Side-chain swaps in a nanobody directed at an RNA polymerase sigma factor

The nanobody covered a mostly helical surface of an RNA polymerase sigma factor from Eubacteriales, where aromatic and aliphatic side chains lay among charged ones. All structures and outcomes here came from computed predictions of the interface, and no affinity was measured.

Target sequence: MMECDLILQAQNGNTEAMNRLIIHYYPMVFAFFYRNTNQYHQSKDLTQEVFIKMVVAISKYRPQSKFKSWLFTIASNHLKNYYRSRSRHPEPAELEENIPASFDEAEEIAVRNDIRDALLELPREQKEVIILHYYQEFSFREIAEITGENESTLKARARYGLNKLRSKWGGS

Starting nanobody: DVQLQESGGGLVQAGGSLRLSCAASGSILNFNTLGWWRQAPGKEREFVARISIIGITKLADSVKGRFTISIDSAENTLALQMNRLKPEDTAVYYCFARFIRQYWGQGTQVTVSS

Numbering ran sequentially along each chain, not by an antibody scheme. Initially, CDR1 lay against target Arg35, Asp114 and Glu137, CDR2 against Tyr134, Tyr135 and Trp169, and CDR3 against Phe30, Tyr34 and Val111. Each variant was compared with the parent, the best design up to that point.

1. Swapping leucine 29 to arginine and isoleucine 100 to leucine was computed to be favorable. Binder Arg29 kept the contact with target Glu137 and added a salt bridge to it, while a hydrogen bond to the Tyr134 backbone replaced one to Arg35. Binder Leu100 still rested on target Phe30, Tyr34 and Tyr40 but left Pro100. The charge pairing was a plausible contributor, though neither swap was isolated. Both were carried forward.

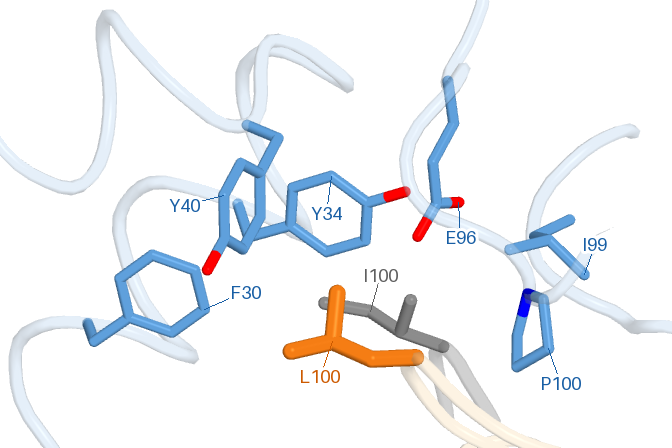
Isoleucine 100 (gray, the old side chain) to leucine (orange, the new), with target Phe30, Tyr34 and Tyr40 in blue. Dashes in these pictures mark polar contacts in a single prediction; the text counts only contacts that most of the models share.

2. Isoleucine 53 to threonine came out far behind in the prediction. Either side chain touched target Tyr135, but elsewhere binder Thr33 lost its hydrogen bond to the target Ile115 backbone, and other contacts rearranged. A hydroxyl probably suited this aromatic neighbor less well than pure hydrocarbon, and the parent was retained.

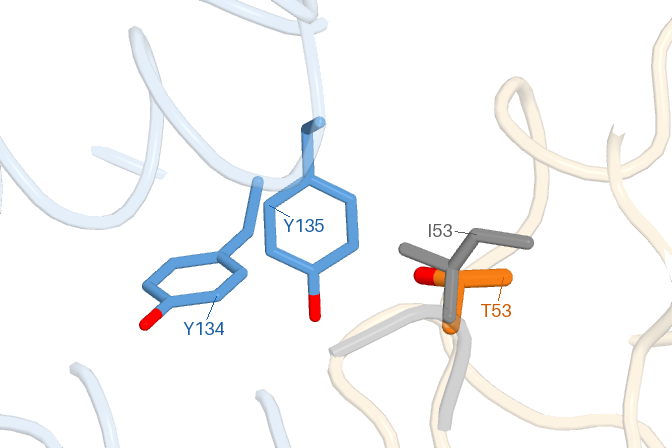
Isoleucine 53 to threonine, beside target Tyr134 and Tyr135.

3. Arginine 50 to phenylalanine, isoleucine 54 to phenylalanine and phenylalanine 99 to valine were together far inferior by the score. The variant could not be placed reliably on the target. It gave up the side chain that hydrogen bonded to target Asn113 and Trp169, put a ring where isoleucine had met Ile130, Tyr134 and Tyr135, and shrank the residue covering Ala31 and Tyr34. Any of these could have been responsible.

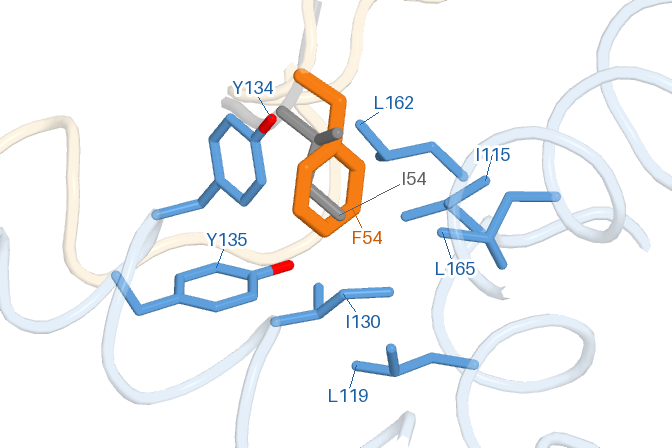
Isoleucine 54 to phenylalanine, among target Ile130, Tyr134 and Tyr135.

4. Combining phenylalanine 31 to isoleucine, asparagine 32 to glycine and arginine 101 to lysine was expected to hurt greatly. No dependable binding geometry emerged. Of the three, only binder Asn32 had been firmly engaged, bonding to target Arg35 and touching Ile115. Glycine would remove that side chain and loosen the loop, a possible but unisolated cause.

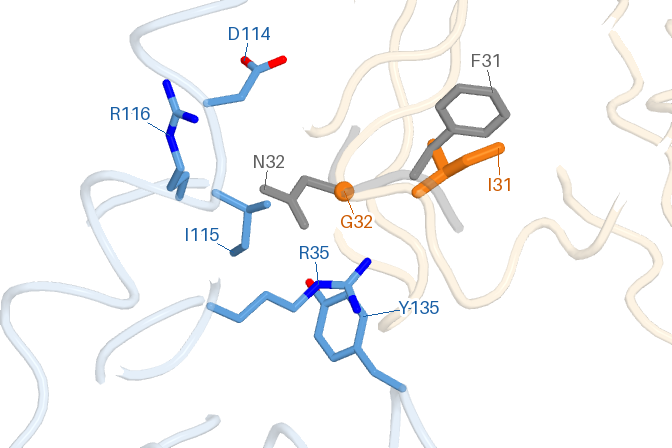
Asparagine 32 to glycine and phenylalanine 31 to isoleucine, near target Arg35, Ile115 and Tyr135.

5. Threonine 33 to serine, arginine 50 to lysine and leucine 100 to isoleucine were computed to be strongly unfavorable as a set. Binder Ser33 kept the hydrogen bond to target Asp114 but lost hold of Ile115 and Trp169. Binder Lys50 touched target Trp169 without the hydrogen bonds of arginine's broader head, while Ile100 kept its aromatic neighbors. CDR2 also let go of target Gly171, suggesting a looser fit along this edge.

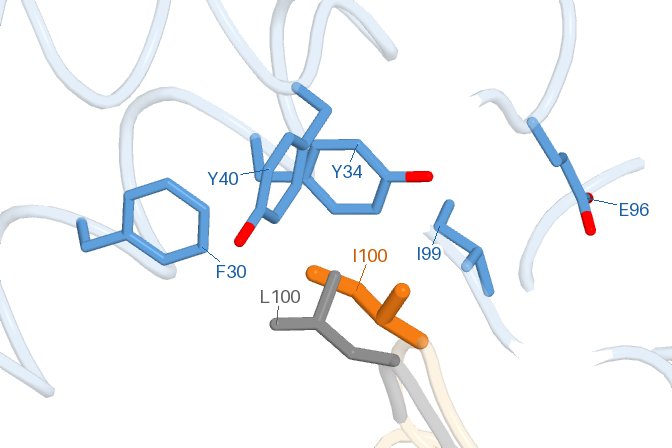
Leucine 100 to isoleucine, against target Phe30, Tyr34, Tyr40 and Ile99.

6. With isoleucine 56 to tryptophan and arginine 98 to tyrosine, the variant fell far behind in the prediction. Binder Trp56 reached target Ile115 and Leu162 but left Trp169, and binder Tyr98 touched target Asn113 in place of the salt bridge to Asp114. Binder Thr33 also lost its contacts. A new bridge from binder Arg50 to target Asp114 apparently did not compensate.

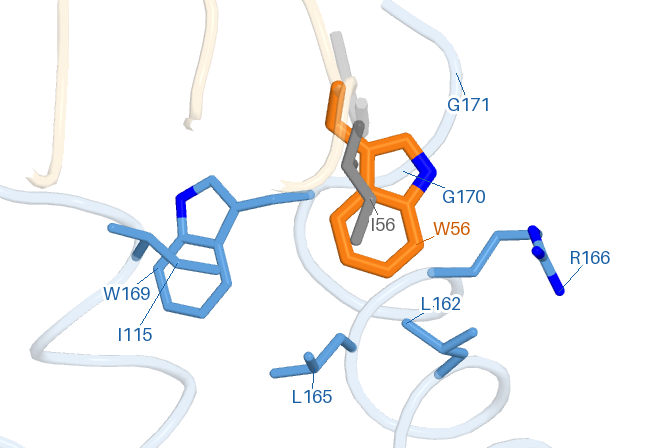
Isoleucine 56 to tryptophan, near target Leu162, Leu165, Arg166 and Trp169.

7. Asparagine 32 to aspartate with glutamine 102 to arginine was inferior by the score. Binder Asp32 formed salt bridges with target Arg35 and Arg116, and binder Arg102 formed one with target Glu107. However, the new carboxylate lay near target Asp114, and hydrogen bonds to the Ile115 and Gly171 backbones disappeared. Repulsion and these losses may have outweighed the added ion pairs.

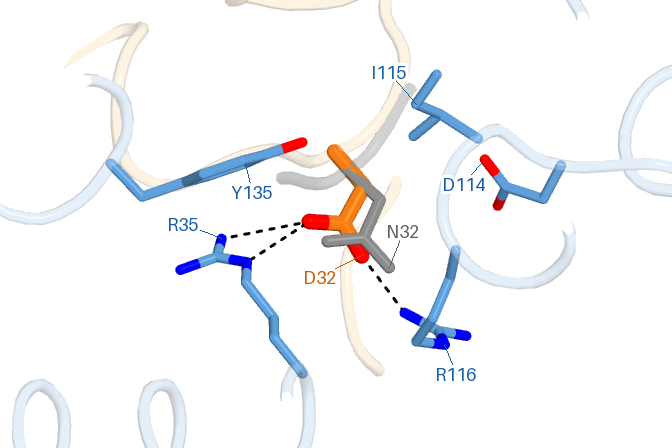
Asparagine 32 to aspartate, among target Arg35, Asp114 and Arg116.

8. Asparagine 30 to phenylalanine, isoleucine 53 to proline and isoleucine 54 to methionine together came out ahead in the prediction. Binder Phe30 preserved the backbone hydrogen bond to target Arg35 and added packing against Pro27 and Ala31. Binder Pro53 stayed on target Tyr135, while the flexible Met54 kept isoleucine's partners and extended to target Ile115 and Leu162. Broader nonpolar contact probably explained the joint gain, and this variant became the parent.

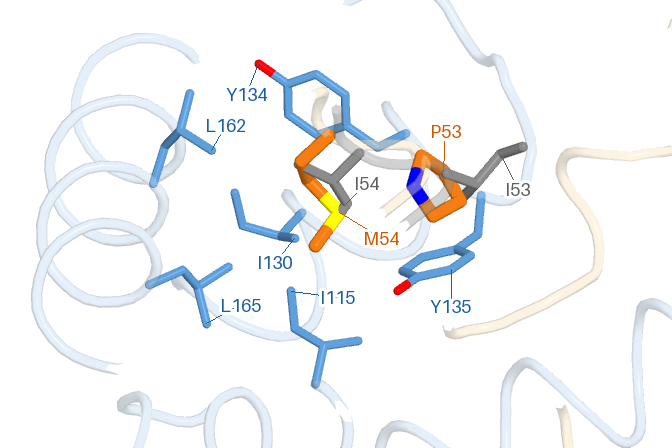
Isoleucine 54 to methionine and isoleucine 53 to proline, with target Ile115, Tyr135 and Leu162.

9. Threonine 33 to phenylalanine was expected to help. The threonine had hydrogen bonded to target Asp114 and touched Trp169, whereas the ring lay against both. Filling the space beside the tryptophan appeared to be worth more than the hydroxyl's bond. The swap was carried into the new parent.

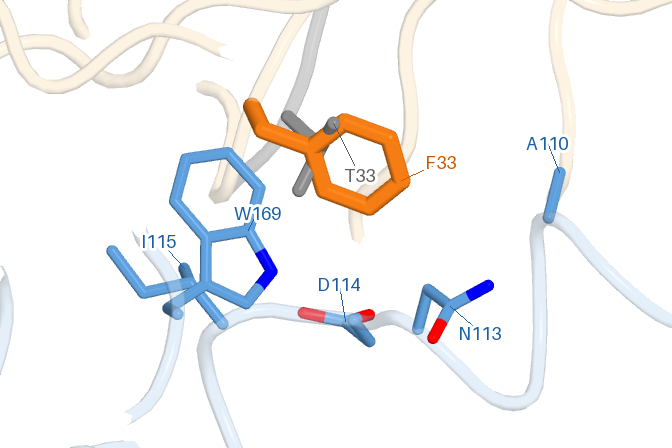
Threonine 33 to phenylalanine, beside target Asp114 and Trp169.

10. The combination of phenylalanine 30 to tryptophan, isoleucine 56 to tyrosine and glutamine 102 to lysine was computed to be highly unfavorable. The modelled complex was too uncertain to supply new contacts. Larger rings might have crowded target Pro27 and Ala31, or Leu165 and Trp169, and a charge had replaced the amide beside Val111, but the cause remained unresolved.

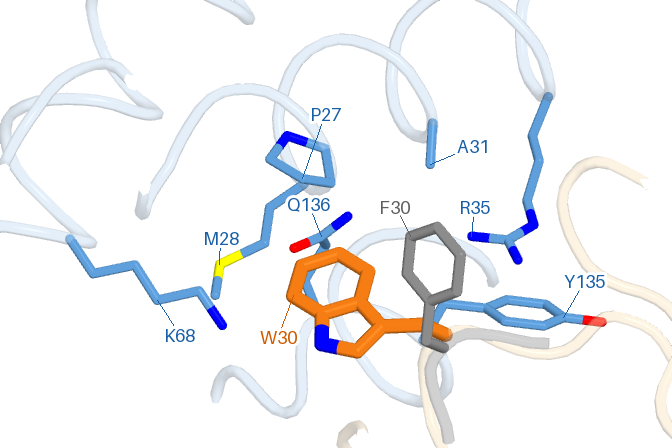
Phenylalanine 30 to tryptophan, laid onto the parent's pose near target Pro27, Ala31 and Arg35.

11. Phenylalanine 31 to tryptophan, methionine 54 to tryptophan and phenylalanine 96 to leucine gave a variant much inferior by the score. Binder position 31 remained peripheral. Binder Trp54 exchanged target Ile130 and Tyr135 for Leu165 and Trp169, and binder Leu96 lost target Ala110 and only grazed Val111. The nanobody shifted, detaching its Asn32 from target Asp114 and Tyr135, perhaps because of added bulk at 54, lost support at 96, or both.

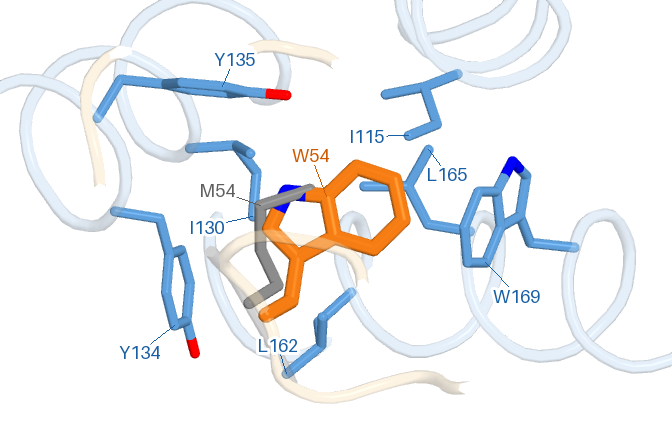
Methionine 54 to tryptophan, among target Ile115, Tyr134, Leu162 and Trp169.

12. Phenylalanine 31 to tyrosine with phenylalanine 99 to threonine was expected to hurt severely. Binder Tyr31 hardly met the target, as before. Binder Phe99 had spanned target Phe30, Ala31, Tyr34 and Arg35, whereas threonine made only a backbone hydrogen bond to Asn113. The nanobody moved and several CDR1 contacts broke, consistent with the loss of an aromatic anchor.

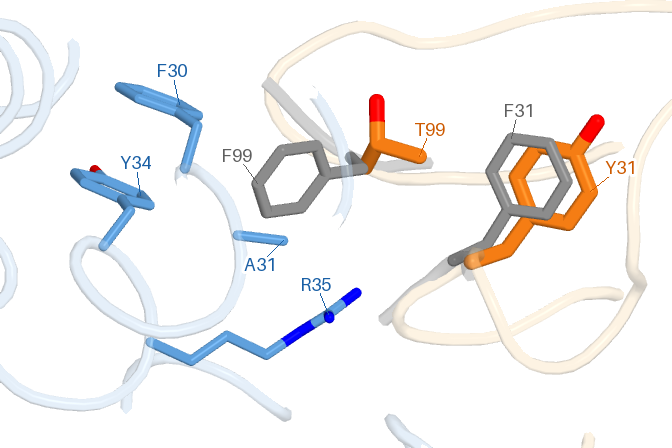
Phenylalanine 99 to threonine and phenylalanine 31 to tyrosine, with target Phe30, Tyr34 and Arg35.

13. Asparagine 32 to aspartate, phenylalanine 33 to threonine and arginine 101 to leucine came out behind in the prediction. In this parent, binder Asn32 hydrogen bonded to target Arg35, Asp114 and Tyr135; aspartate again bridged to Arg35 and Arg116 while facing the like charge of Asp114. Binder Thr33 touched only target Trp169, reversing an earlier gain, and Leu101 scarcely reached the target. Either CDR1 swap could have accounted for the decline.

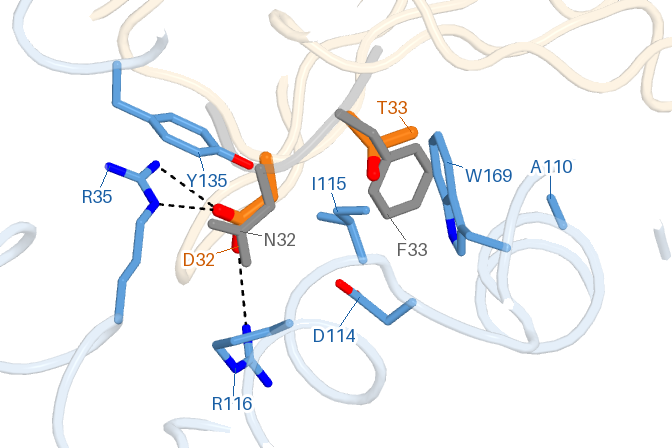
Asparagine 32 to aspartate and phenylalanine 33 to threonine, near target Arg35, Asp114 and Trp169.

14. Pairing arginine 29 to lysine with asparagine 32 to arginine was computed to be very unfavorable. The prediction settled on no credible arrangement. Lysine retained the charge that had complemented target Glu137, so the long cation introduced near target Arg35 and Arg116 seemed the likelier problem, although the swaps were not separated.

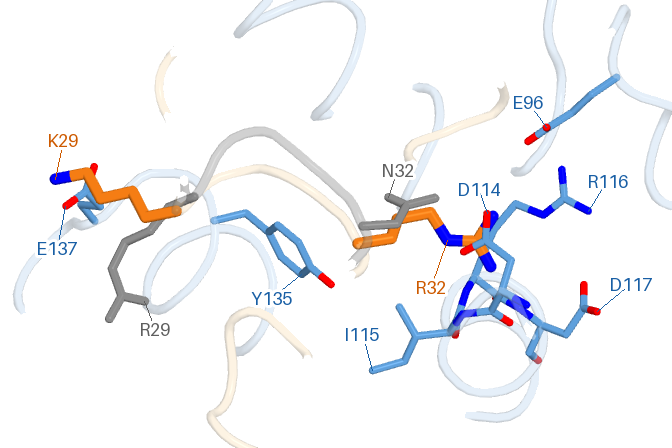
Asparagine 32 to arginine and arginine 29 to lysine, laid onto the parent's pose near target Asp114, Arg116 and Glu137.

15. Phenylalanine 31 to tryptophan, on its own, was about level with the parent by the score. Both rings merely brushed target Arg35 and Tyr135, and the salt bridge from binder Arg29 to target Glu137 lapsed without evident cost. This suggested that the decline in variant 11 had depended on its other swaps. The parent was kept.

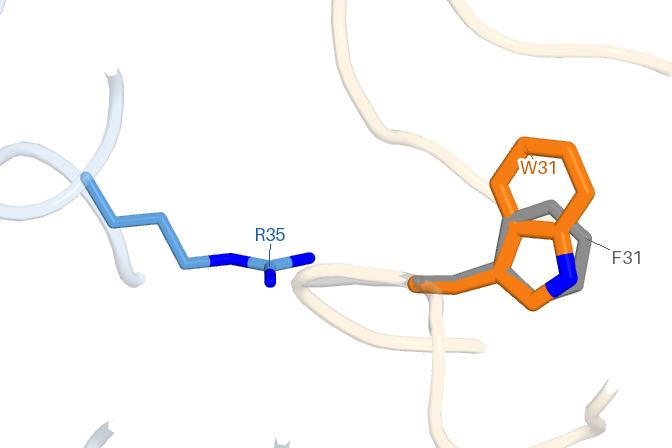
Phenylalanine 31 to tryptophan, beside target Arg35.

16. Serine 52 to arginine was expected to hurt badly. The small serine had sat against target Trp169, and with arginine no trustworthy placement was found. The largely nonpolar surroundings probably had no room for a long, charged side chain.

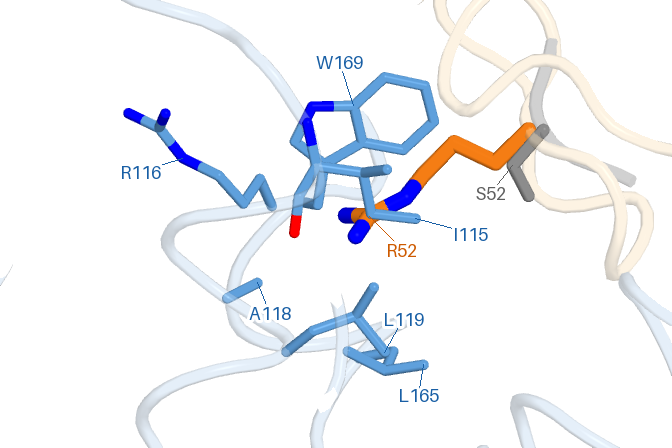
Serine 52 to arginine, laid onto the parent's pose near target Ile115, Leu119 and Trp169.

17. Arginine 29 to aspartate together with phenylalanine 30 to valine was far inferior by the score. Binder Asp29 set a negative charge beside target Glu137 and lacked the bond to the Tyr134 backbone. Binder Val30 kept its backbone bond to target Arg35 but fell short of Pro27 and Ala31, and binder Asn32 and Phe33 both left target Asp114. Repulsion and reduced packing plausibly acted together.

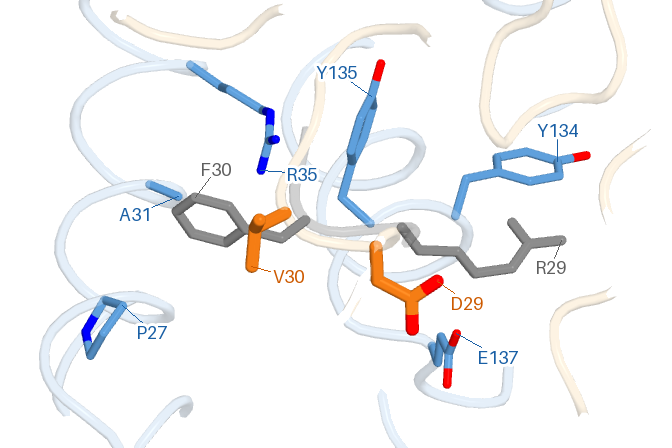
Arginine 29 to aspartate and phenylalanine 30 to valine, with target Pro27, Ala31 and Glu137.

The best design overall was variant 9, which came out far ahead of the starting nanobody in the prediction and had a confidently modelled interface. It carried Arg29, Phe30, Phe33, Pro53, Met54 and Leu100.

Final nanobody: DVQLQESGGGLVQAGGSLRLSCAASGSIRFFNFLGWWRQAPGKEREFVARISPMGITKLADSVKGRFTISIDSAENTLALQMNRLKPEDTAVYYCFARFLRQYWGQGTQVTVSS

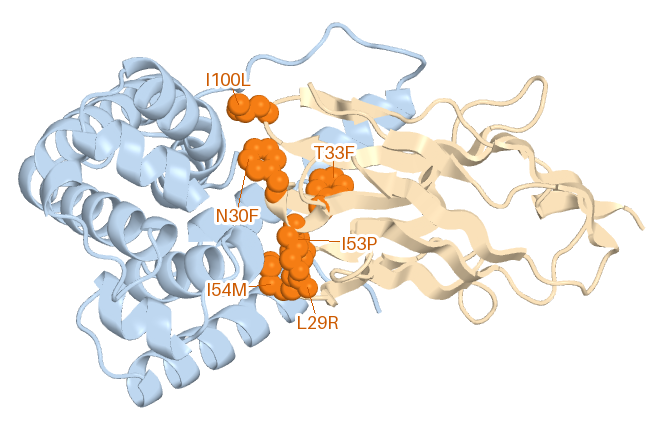
The final complex, with the target pale blue, the binder pale orange and side chains differing from the start as orange spheres.

Against this target, the predictions favored broad nonpolar contact bordered by well-matched polar groups. The clearest single preferences were a phenylalanine at binder position 33 and a small residue at 52, both against target Trp169, and a nonpolar residue at 53 against Tyr135. Combined swaps pointed, less directly, to methionine at 54 among target Ile115, Ile130 and Leu162, phenylalanine at 30 over Pro27 and Ala31, and isoleucine at 56 beside Leu165. They likewise supported phenylalanine at 99 and leucine at 100 on the aromatic patch around target Tyr34. Among polar residues, the favored design had arginine at 29 and 98 facing target Glu137 and Asp114, arginine at 50 bonding to the Trp169 backbone, and a neutral amide at 32 between Arg35 and Asp114. Position 31 tolerated a larger ring. The predictions disfavored arginine at 52 and threonine at 53, as well as combinations containing a charge at 32, an acid at 29, aromatic bulk at 54 or 56, or a small side chain at 99.